Reshaping a nanobody's interface with ribosomal protein uL24

Our starting design is a 124-residue nanobody, modelled with all three of its CDR loops against the archaeal large ribosomal subunit protein uL24. Everything said here about structure and binding is a computed prediction, with no assay behind it.

The target sequence: MMIKSRKPRTQRKFRYTAPLHIRKKFVHVHLSKELRTKIKKRSIQAKSGDKVRIMRGKFKGKEGKISKIDLSESKIFVEGITQKKANGKEVPIPIDPSNLMIIELTERK

The starting nanobody: QVQLVESGGGLVQAGGSLRLSCAASRRLDDVYSMAWFRQAPGKEREFVAKIRWSDGGTTYGDSVKGRFTISRDKGKNTVYLQMDSLKPEDTAVYYCAANDILLVSTSPGSFDYWGQGTQVTVSS

The predicted pose of the binder on its target:
Amino acid sequence: MMIKSRKPRTQRKFRYTAPLHIRKKFVHVHLSKELRTKIKKRSIQAKSGDKVRIMRGKFKGKEGKISKIDLSESKIFVEGITQKKANGKEVPIPIDPSNLMIIELTERK
Amino acid sequence: QVQLVESGGGLVQAGGSLRLSCAASRRLDDVYSMAWFRQAPGKEREFVAKIRWSDGGTTYGDSVKGRFTISRDKGKNTVYLQMDSLKPEDTAVYYCAANDILLVSTSPGSFDYWGQGTQVTVSS
Repeated sequence: MMIKSRKPRTQRKFRYTAPLHIRKKFVHVHLSKELRTKIKKRSIQAKSGDKVRIMRGKFKGKEGKISKIDLSESKIFVEGITQKKANGKEVPIPIDPSNLMIIELTERK
Repeated sequence: QVQLVESGGGLVQAGGSLRLSCAASRRLDDVYSMAWFRQAPGKEREFVAKIRWSDGGTTYGDSVKGRFTISRDKGKNTVYLQMDSLKPEDTAVYYCAANDILLVSTSPGSFDYWGQGTQVTVSS
């Protein structure tokens, strides 16, 4: 199913209502240069356990394993990437897949 | 297709240091992971350290963090393991290993190429 509107509200609705195979495309993450050469793809669907580098924002340059993938919100959580709340607890920060690069793969068969 | 040769093992007193080397038979592509494993008598092979050939990014086993340092010299096709603050429990045969894809796994089964090993003995 292809969405034709570019309005932000319509884009968010399409993501929440799309079939699973379309929603999986929203969590594709670019591969590192080395991996692209070996695998011959620019990006793949991220999996929990993949090691990523953060390419933009506050945590640029940090590396960590993917701990959770939220297909509904198209967000990825990375081990060690948290924010402290006023009560002192650390809460995982959701990261947009476009801000990540996969540098090491977990097993895929 | 890739042969690995370890050197630098030997006998050392507790608290001492050793540096292991592992030479690869040919130039390695940037997609390689290089690693050290060790096996004490009667124990399973244990992950020690891994390095990404491309950028030098490292991963360490919990038992060696802060004491061991893995490094590489791409020009010499060589990986090193600097072992400081050695303990008797570090006594083992140390193996160099490699894989031609960047995998997260530190399991011995994820590595396709292995050296013959070099003995490290730490006396008390």

Numbering is sequential along each chain, not an antibody scheme. The binder's CDR1 lies against a target helix carrying Glu34, Leu35 and Lys38. CDR2 faces charged strand residues, the target's Lys51, Arg53, Glu63 and Glu104. CDR3 runs from the helix, where binder Asp100 forms a salt bridge with target Lys38, to the strand at target Leu105. Each design is made from, and compared with, the best so far, which we call the template.

We begin with S54G in CDR2, where the serine hydrogen bonds to target Glu34 and packs against it. Computed binding goes up, and this becomes the template. Gly54 hardly reaches Glu34, while binder Val31 gains contact with target Leu35. Perhaps removing the side chain lets the loops settle better against the helix.

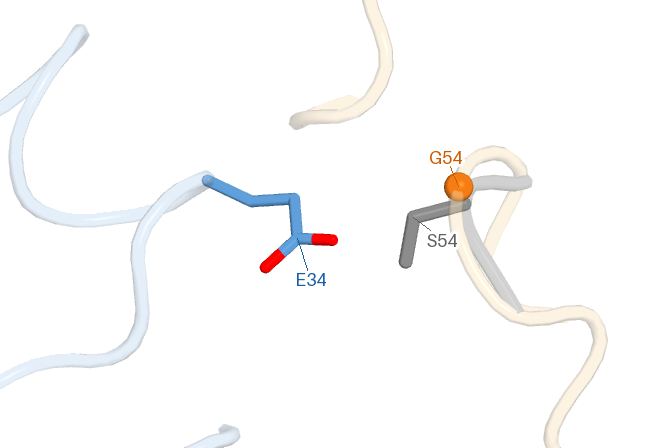
S54G beside target Glu34, with the old side chain in gray, the new one in orange and target residues in blue. These views use one predicted model apiece and draw its polar contacts as dashes; the discussion ignores those that don't recur across predictions.

Next is I101L+L102F in CDR3. Binder Ile101 rests on target Lys38; binder Leu102 touches target Leu35 and Glu104, and shares a backbone hydrogen bond with target Leu105. The design underperforms badly in silico. No reliable binding arrangement emerges, and we cannot separate the two substitutions.

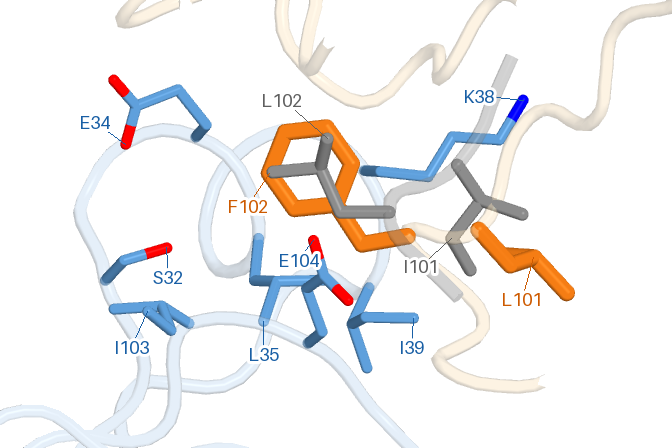
I101L+L102F near target Leu35, Lys38 and Glu104.

D55N alters a CDR2 aspartate that forms a salt bridge with target Arg53 but also lies near the like-charged Glu63. Computed binding drops sharply, and the placement becomes uncertain. Asparagine keeps the size and removes the charge, so the attraction probably matters more than the repulsion.

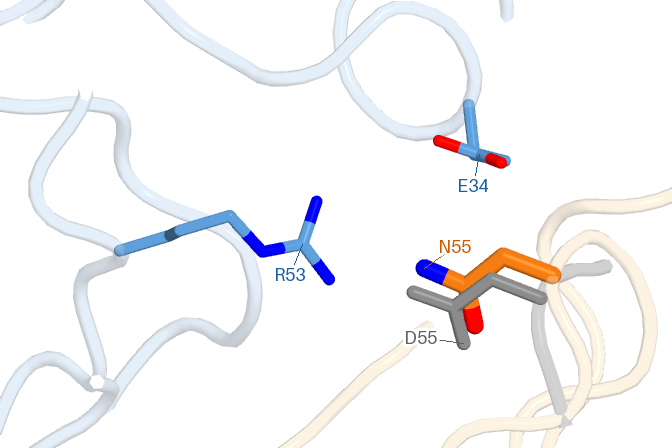
D55N with target Glu34 and Arg53.

R52T changes another CDR2 residue in mixed company. The arginine forms salt bridges with target Glu63 and Glu104, while sitting close to the positive Lys51 and Arg53. This design falls far below the template in silico, with no dependable model of the complex. Threonine, short and neutral, presumably cannot replace those bridges.

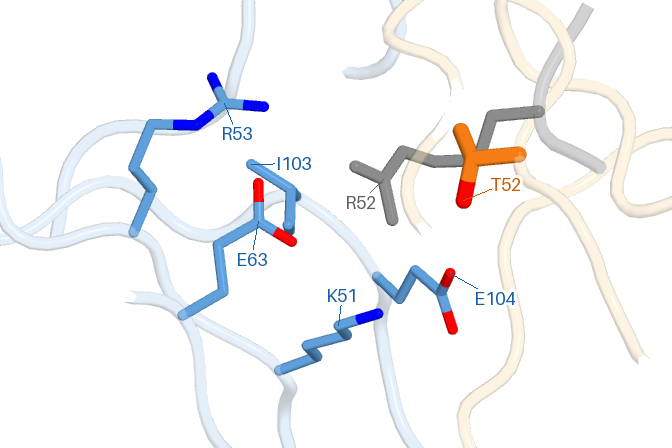
R52T among target Lys51, Arg53, Glu63 and Glu104.

Now take V104P in CDR3. The valine nestles among the target's Asp50, Lys51, Lys65, Glu104, Leu105 and Thr106, and its backbone hydrogen bonds to that of Leu105. Computed binding goes down steeply, leaving the pose unresolved. Proline lacks an amide hydrogen and restricts the backbone, which could disrupt pairing with the strand.

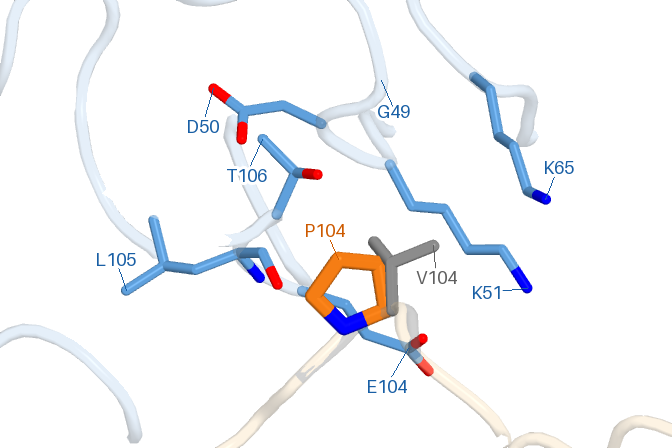
V104P overlaid on the template's pose, near target Asp50, Lys51, Lys65 and Leu105.

G54L+I101F enlarges both the glycine that grazes target Glu34 and the isoleucine on target Lys38. In silico it underperforms by a wide margin and finds no convincing fit. Crowding at the helix is plausible, though either substitution could be responsible.

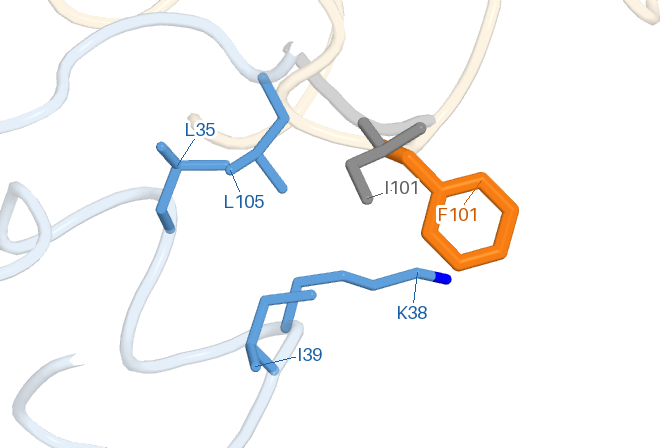
I101F overlaid on the template's pose, near target Leu35, Lys38 and Ile39.

With K50Y we replace the CDR2 lysine that forms a salt bridge with target Glu104. The result is a large fall in computed binding and no trustworthy pose. A neutral ring likely serves that carboxylate less well than a flexible, positive side chain.

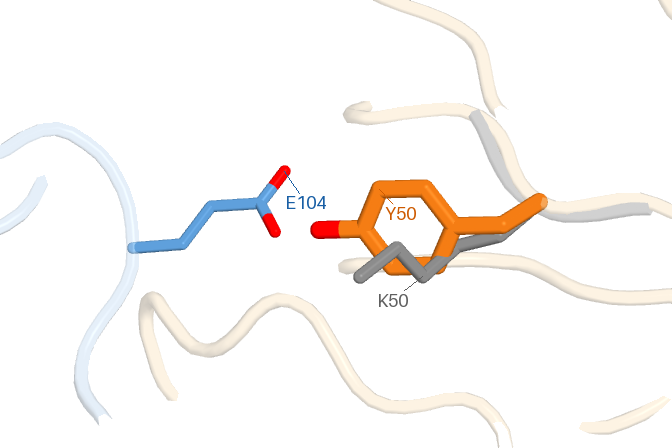
K50Y overlaid on the template's pose, beside target Glu104.

L103E concerns the CDR3 leucine that leans on target Leu105. Computed binding is much lower, and the nanobody has no clear placement. A negative charge may be unwelcome beside that hydrophobic residue and the acidic target Glu104.

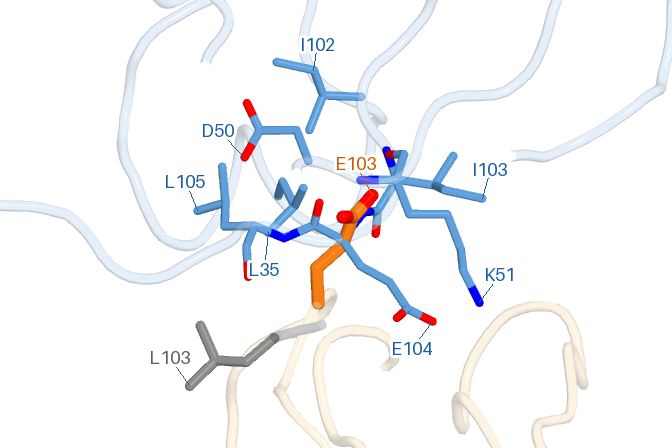
L103E overlaid on the template's pose, near target Glu104 and Leu105.

R52I returns to the arginine bridging target Glu63 and Glu104, this time with a hydrophobic side chain. It underperforms heavily in silico, without a settled complex. Threonine and isoleucine both give up length and positive charge, which suggests that this position needs to reach the glutamates.

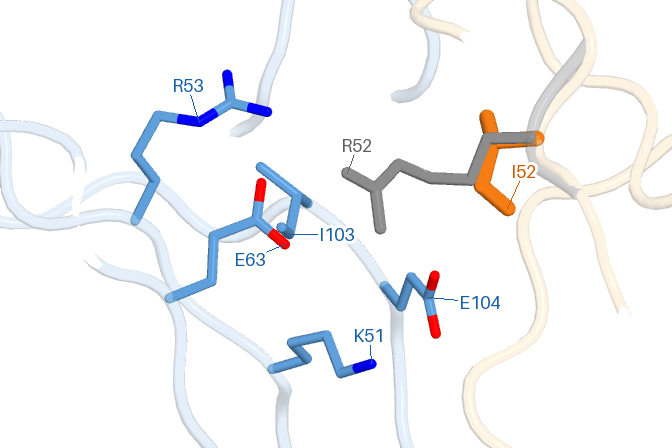
R52I overlaid on the template's pose, near target Glu63 and Glu104.

S110G removes a CDR3 side chain that only brushes target Glu107. Computed binding plunges, and the pose is no longer reliable. So faint a contact does not explain this; glycine may make the loop too flexible.

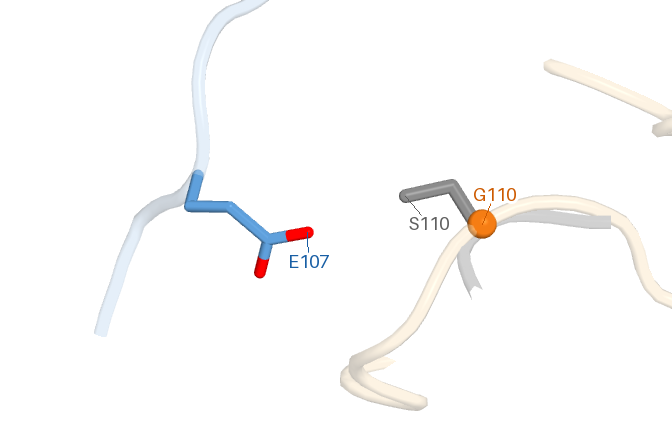
S110G overlaid on the template's pose, near target Glu107.

G54S+V104I restores the serine by target Glu34 and enlarges the valine tucked against target Lys51, Lys65 and Leu105. The design does far worse in silico, with no credible pose. Since the starting design accommodates Ser54, suspicion falls on the isoleucine, which may overfill a snug site.

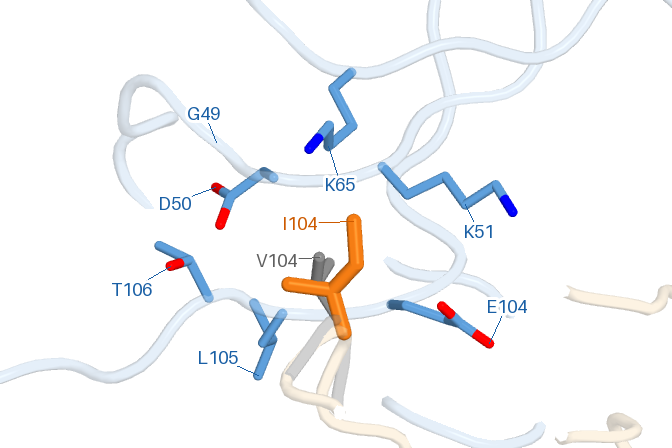
V104I among target Asp50, Lys51, Lys65 and Leu105.

D55W puts a large ring in place of the aspartate paired with target Arg53. Computed binding goes down a long way. The tryptophan does hydrogen bond to target Glu34 and packs against Glu34, Arg53 and Met101, but the salt bridge is gone. Binder Val31 also loses target Leu35, and binder Thr59 loses a hydrogen bond to target Lys51. As with asparagine, the missing negative charge is a likely cause.

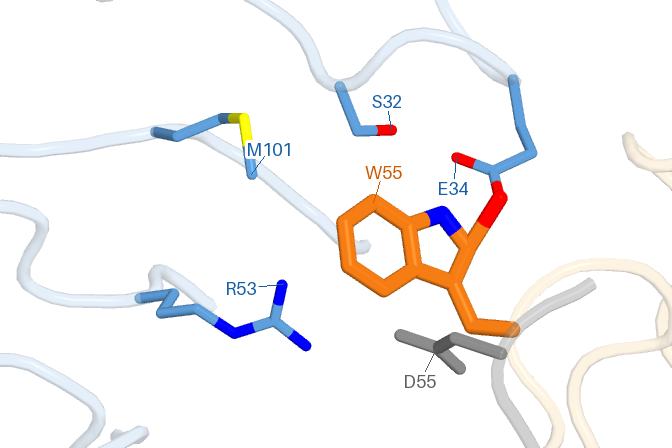
D55W near target Glu34, Arg53 and Met101.

Consider V31T+G109S. In CDR1, Val31 lies on target Glu34, Leu35 and Lys38, while Gly109 in CDR3 has no persistent target contact. This design outperforms the template in silico and replaces it. Thr31 keeps Glu34 and Lys38 but leaves Leu35, and Ser109 stays off the target. Threonine may suit its charged neighbors, or serine may steady the loop; we cannot credit either alone.

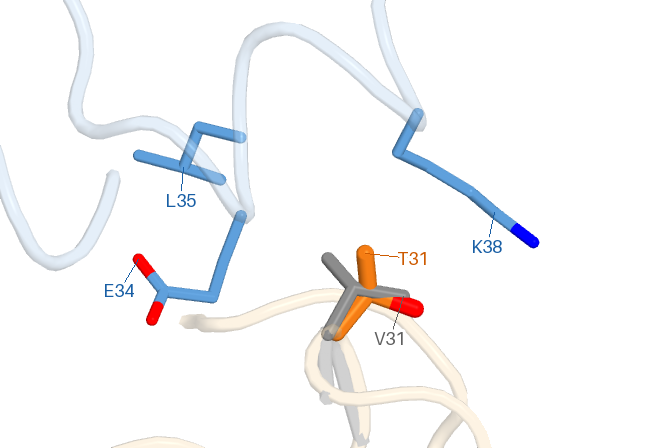
V31T against target Glu34, Leu35 and Lys38.

L102R brings a charge to the binder position that packs against target Leu35 and Glu104. Computed binding falls markedly. Yet the arginine keeps the backbone bond to target Leu105, forms a salt bridge with target Glu34, and hydrogen bonds to target Ser32 and the backbone of target Ile103. It loses Leu35, and the new polar contacts may not repay the cost of taking a charge out of water.

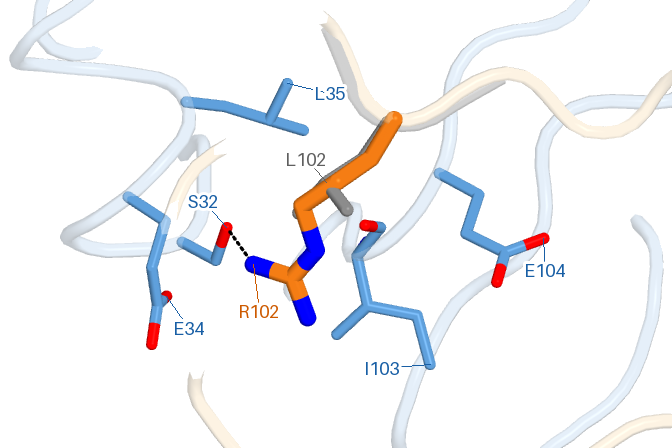
L102R near target Ser32, Glu34, Leu35 and Ile103.

I101L now appears alone, at the binder residue resting on target Lys38. Computed binding is essentially unchanged, and the template stays. Leucine makes the same contact. That points toward phenylalanine as the trouble in I101L+L102F, although the template was different then.

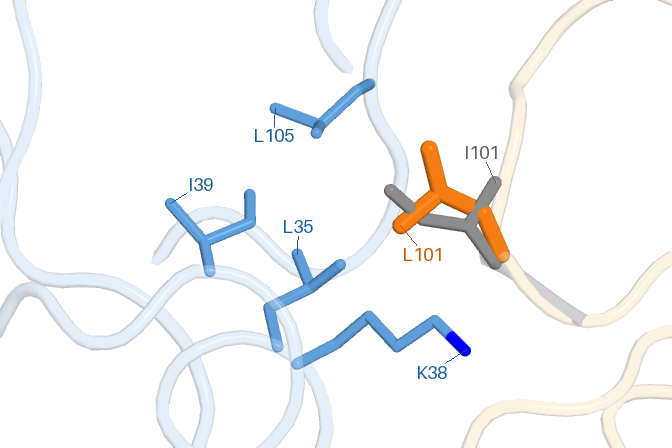
I101L near target Leu35, Lys38 and Ile39.

S105G changes a CDR3 serine with no lasting target contact. The design underperforms in silico. Glycine makes no steady contact either, so the interface offers no explanation, though a looser loop is again possible.

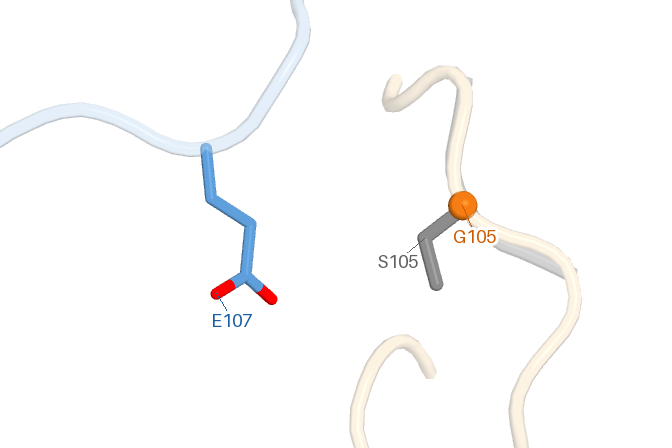
S105G with target Glu107.

L102Y revisits the binder leucine between target Leu35 and Glu104. Computed binding goes up, giving us a new template. The tyrosine packs against target Glu34, Ile103 and Glu104 and preserves the backbone bond to Leu105. Binder Ile101 takes over the contact with target Leu35, and binder Thr31 gains target Thr37. A broad, neutral ring with a polar tip may suit this partly charged surface. Given the phenylalanine design, the hydroxyl could matter, though no hydrogen bond from it is evident.

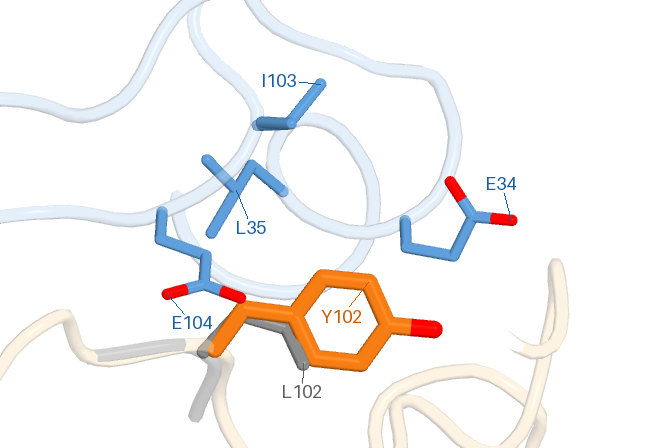
L102Y among target Glu34, Leu35, Ile103 and Glu104.

In I101L+L103Y, the binder's isoleucine starts out on target Leu35 and Lys38, while its Leu103 now only skims target Glu104 and Leu105. The pair underperforms severely in silico and has no well-defined pose. The earlier tolerance of I101L makes the bulky tyrosine the likelier cause, but Ile101 has since gained a contact, so doubt remains.

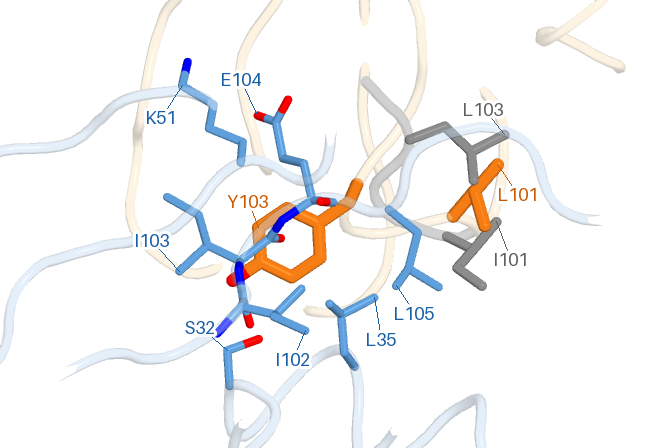
I101L+L103Y overlaid on the template's pose, near target Leu35, Glu104 and Leu105.

Y102V shrinks the binder residue lying across target Glu34, Ile103 and Glu104. Down goes computed binding, by a large amount. Valine keeps the backbone bond and touches target Leu35 and Glu104, much as leucine did. Binder Arg52 picks up target Ile103, while binder Thr31 loses target Thr37. Valine may simply be too short to fill the space.

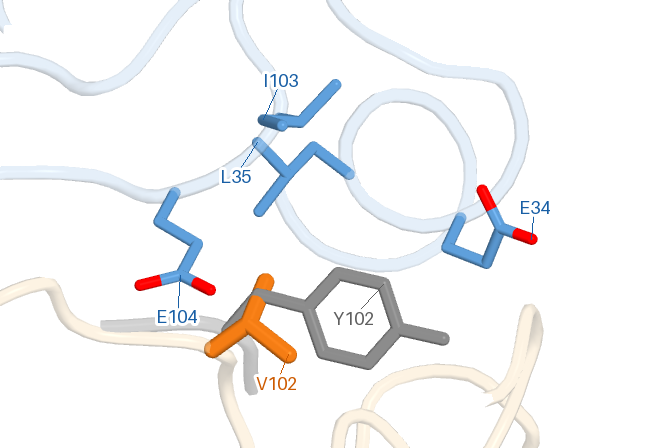
Y102V among target Glu34, Leu35, Ile103 and Glu104.

The best design overall carries V31T+S54G+L102Y+G109S. It far outperforms the starting nanobody in silico, and its interface is predicted with confidence.

Its sequence: QVQLVESGGGLVQAGGSLRLSCAASRRLDDTYSMAWFRQAPGKEREFVAKIRWGDGGTTYGDSVKGRFTISRDKGKNTVYLQMDSLKPEDTAVYYCAANDIYLVSTSPSSFDYWGQGTQVTVSS

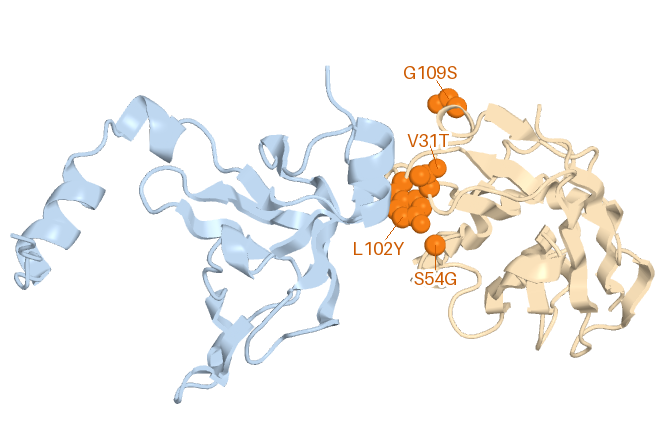
The final complex, with the target in pale blue, the binder in pale orange and the substituted side chains as orange spheres.

What, then, does this target want? The predictions favor complementary charges in CDR2: binder Lys50 and Arg52 for target Glu104, Arg52 also for target Glu63, and binder Asp55 for target Arg53. Against the helix, they favor glycine at binder position 54 and an aliphatic residue at 101. Thr31 and Ser109 are supported only as a pair, and Asp100 keeps its bridge to target Lys38 but is untested.

In CDR3, the predictions favor tyrosine at 102, leucine at 103 and a compact valine at 104, with the backbones of 102 and 104 bonded to target Leu105. They argue against neutralizing the CDR2 charges, putting arginine or valine at 102, glutamate at 103, or proline and probably extra bulk at 104. They also discourage glycine at binder positions 105 and 110, even though those serines have little or no contact with the target.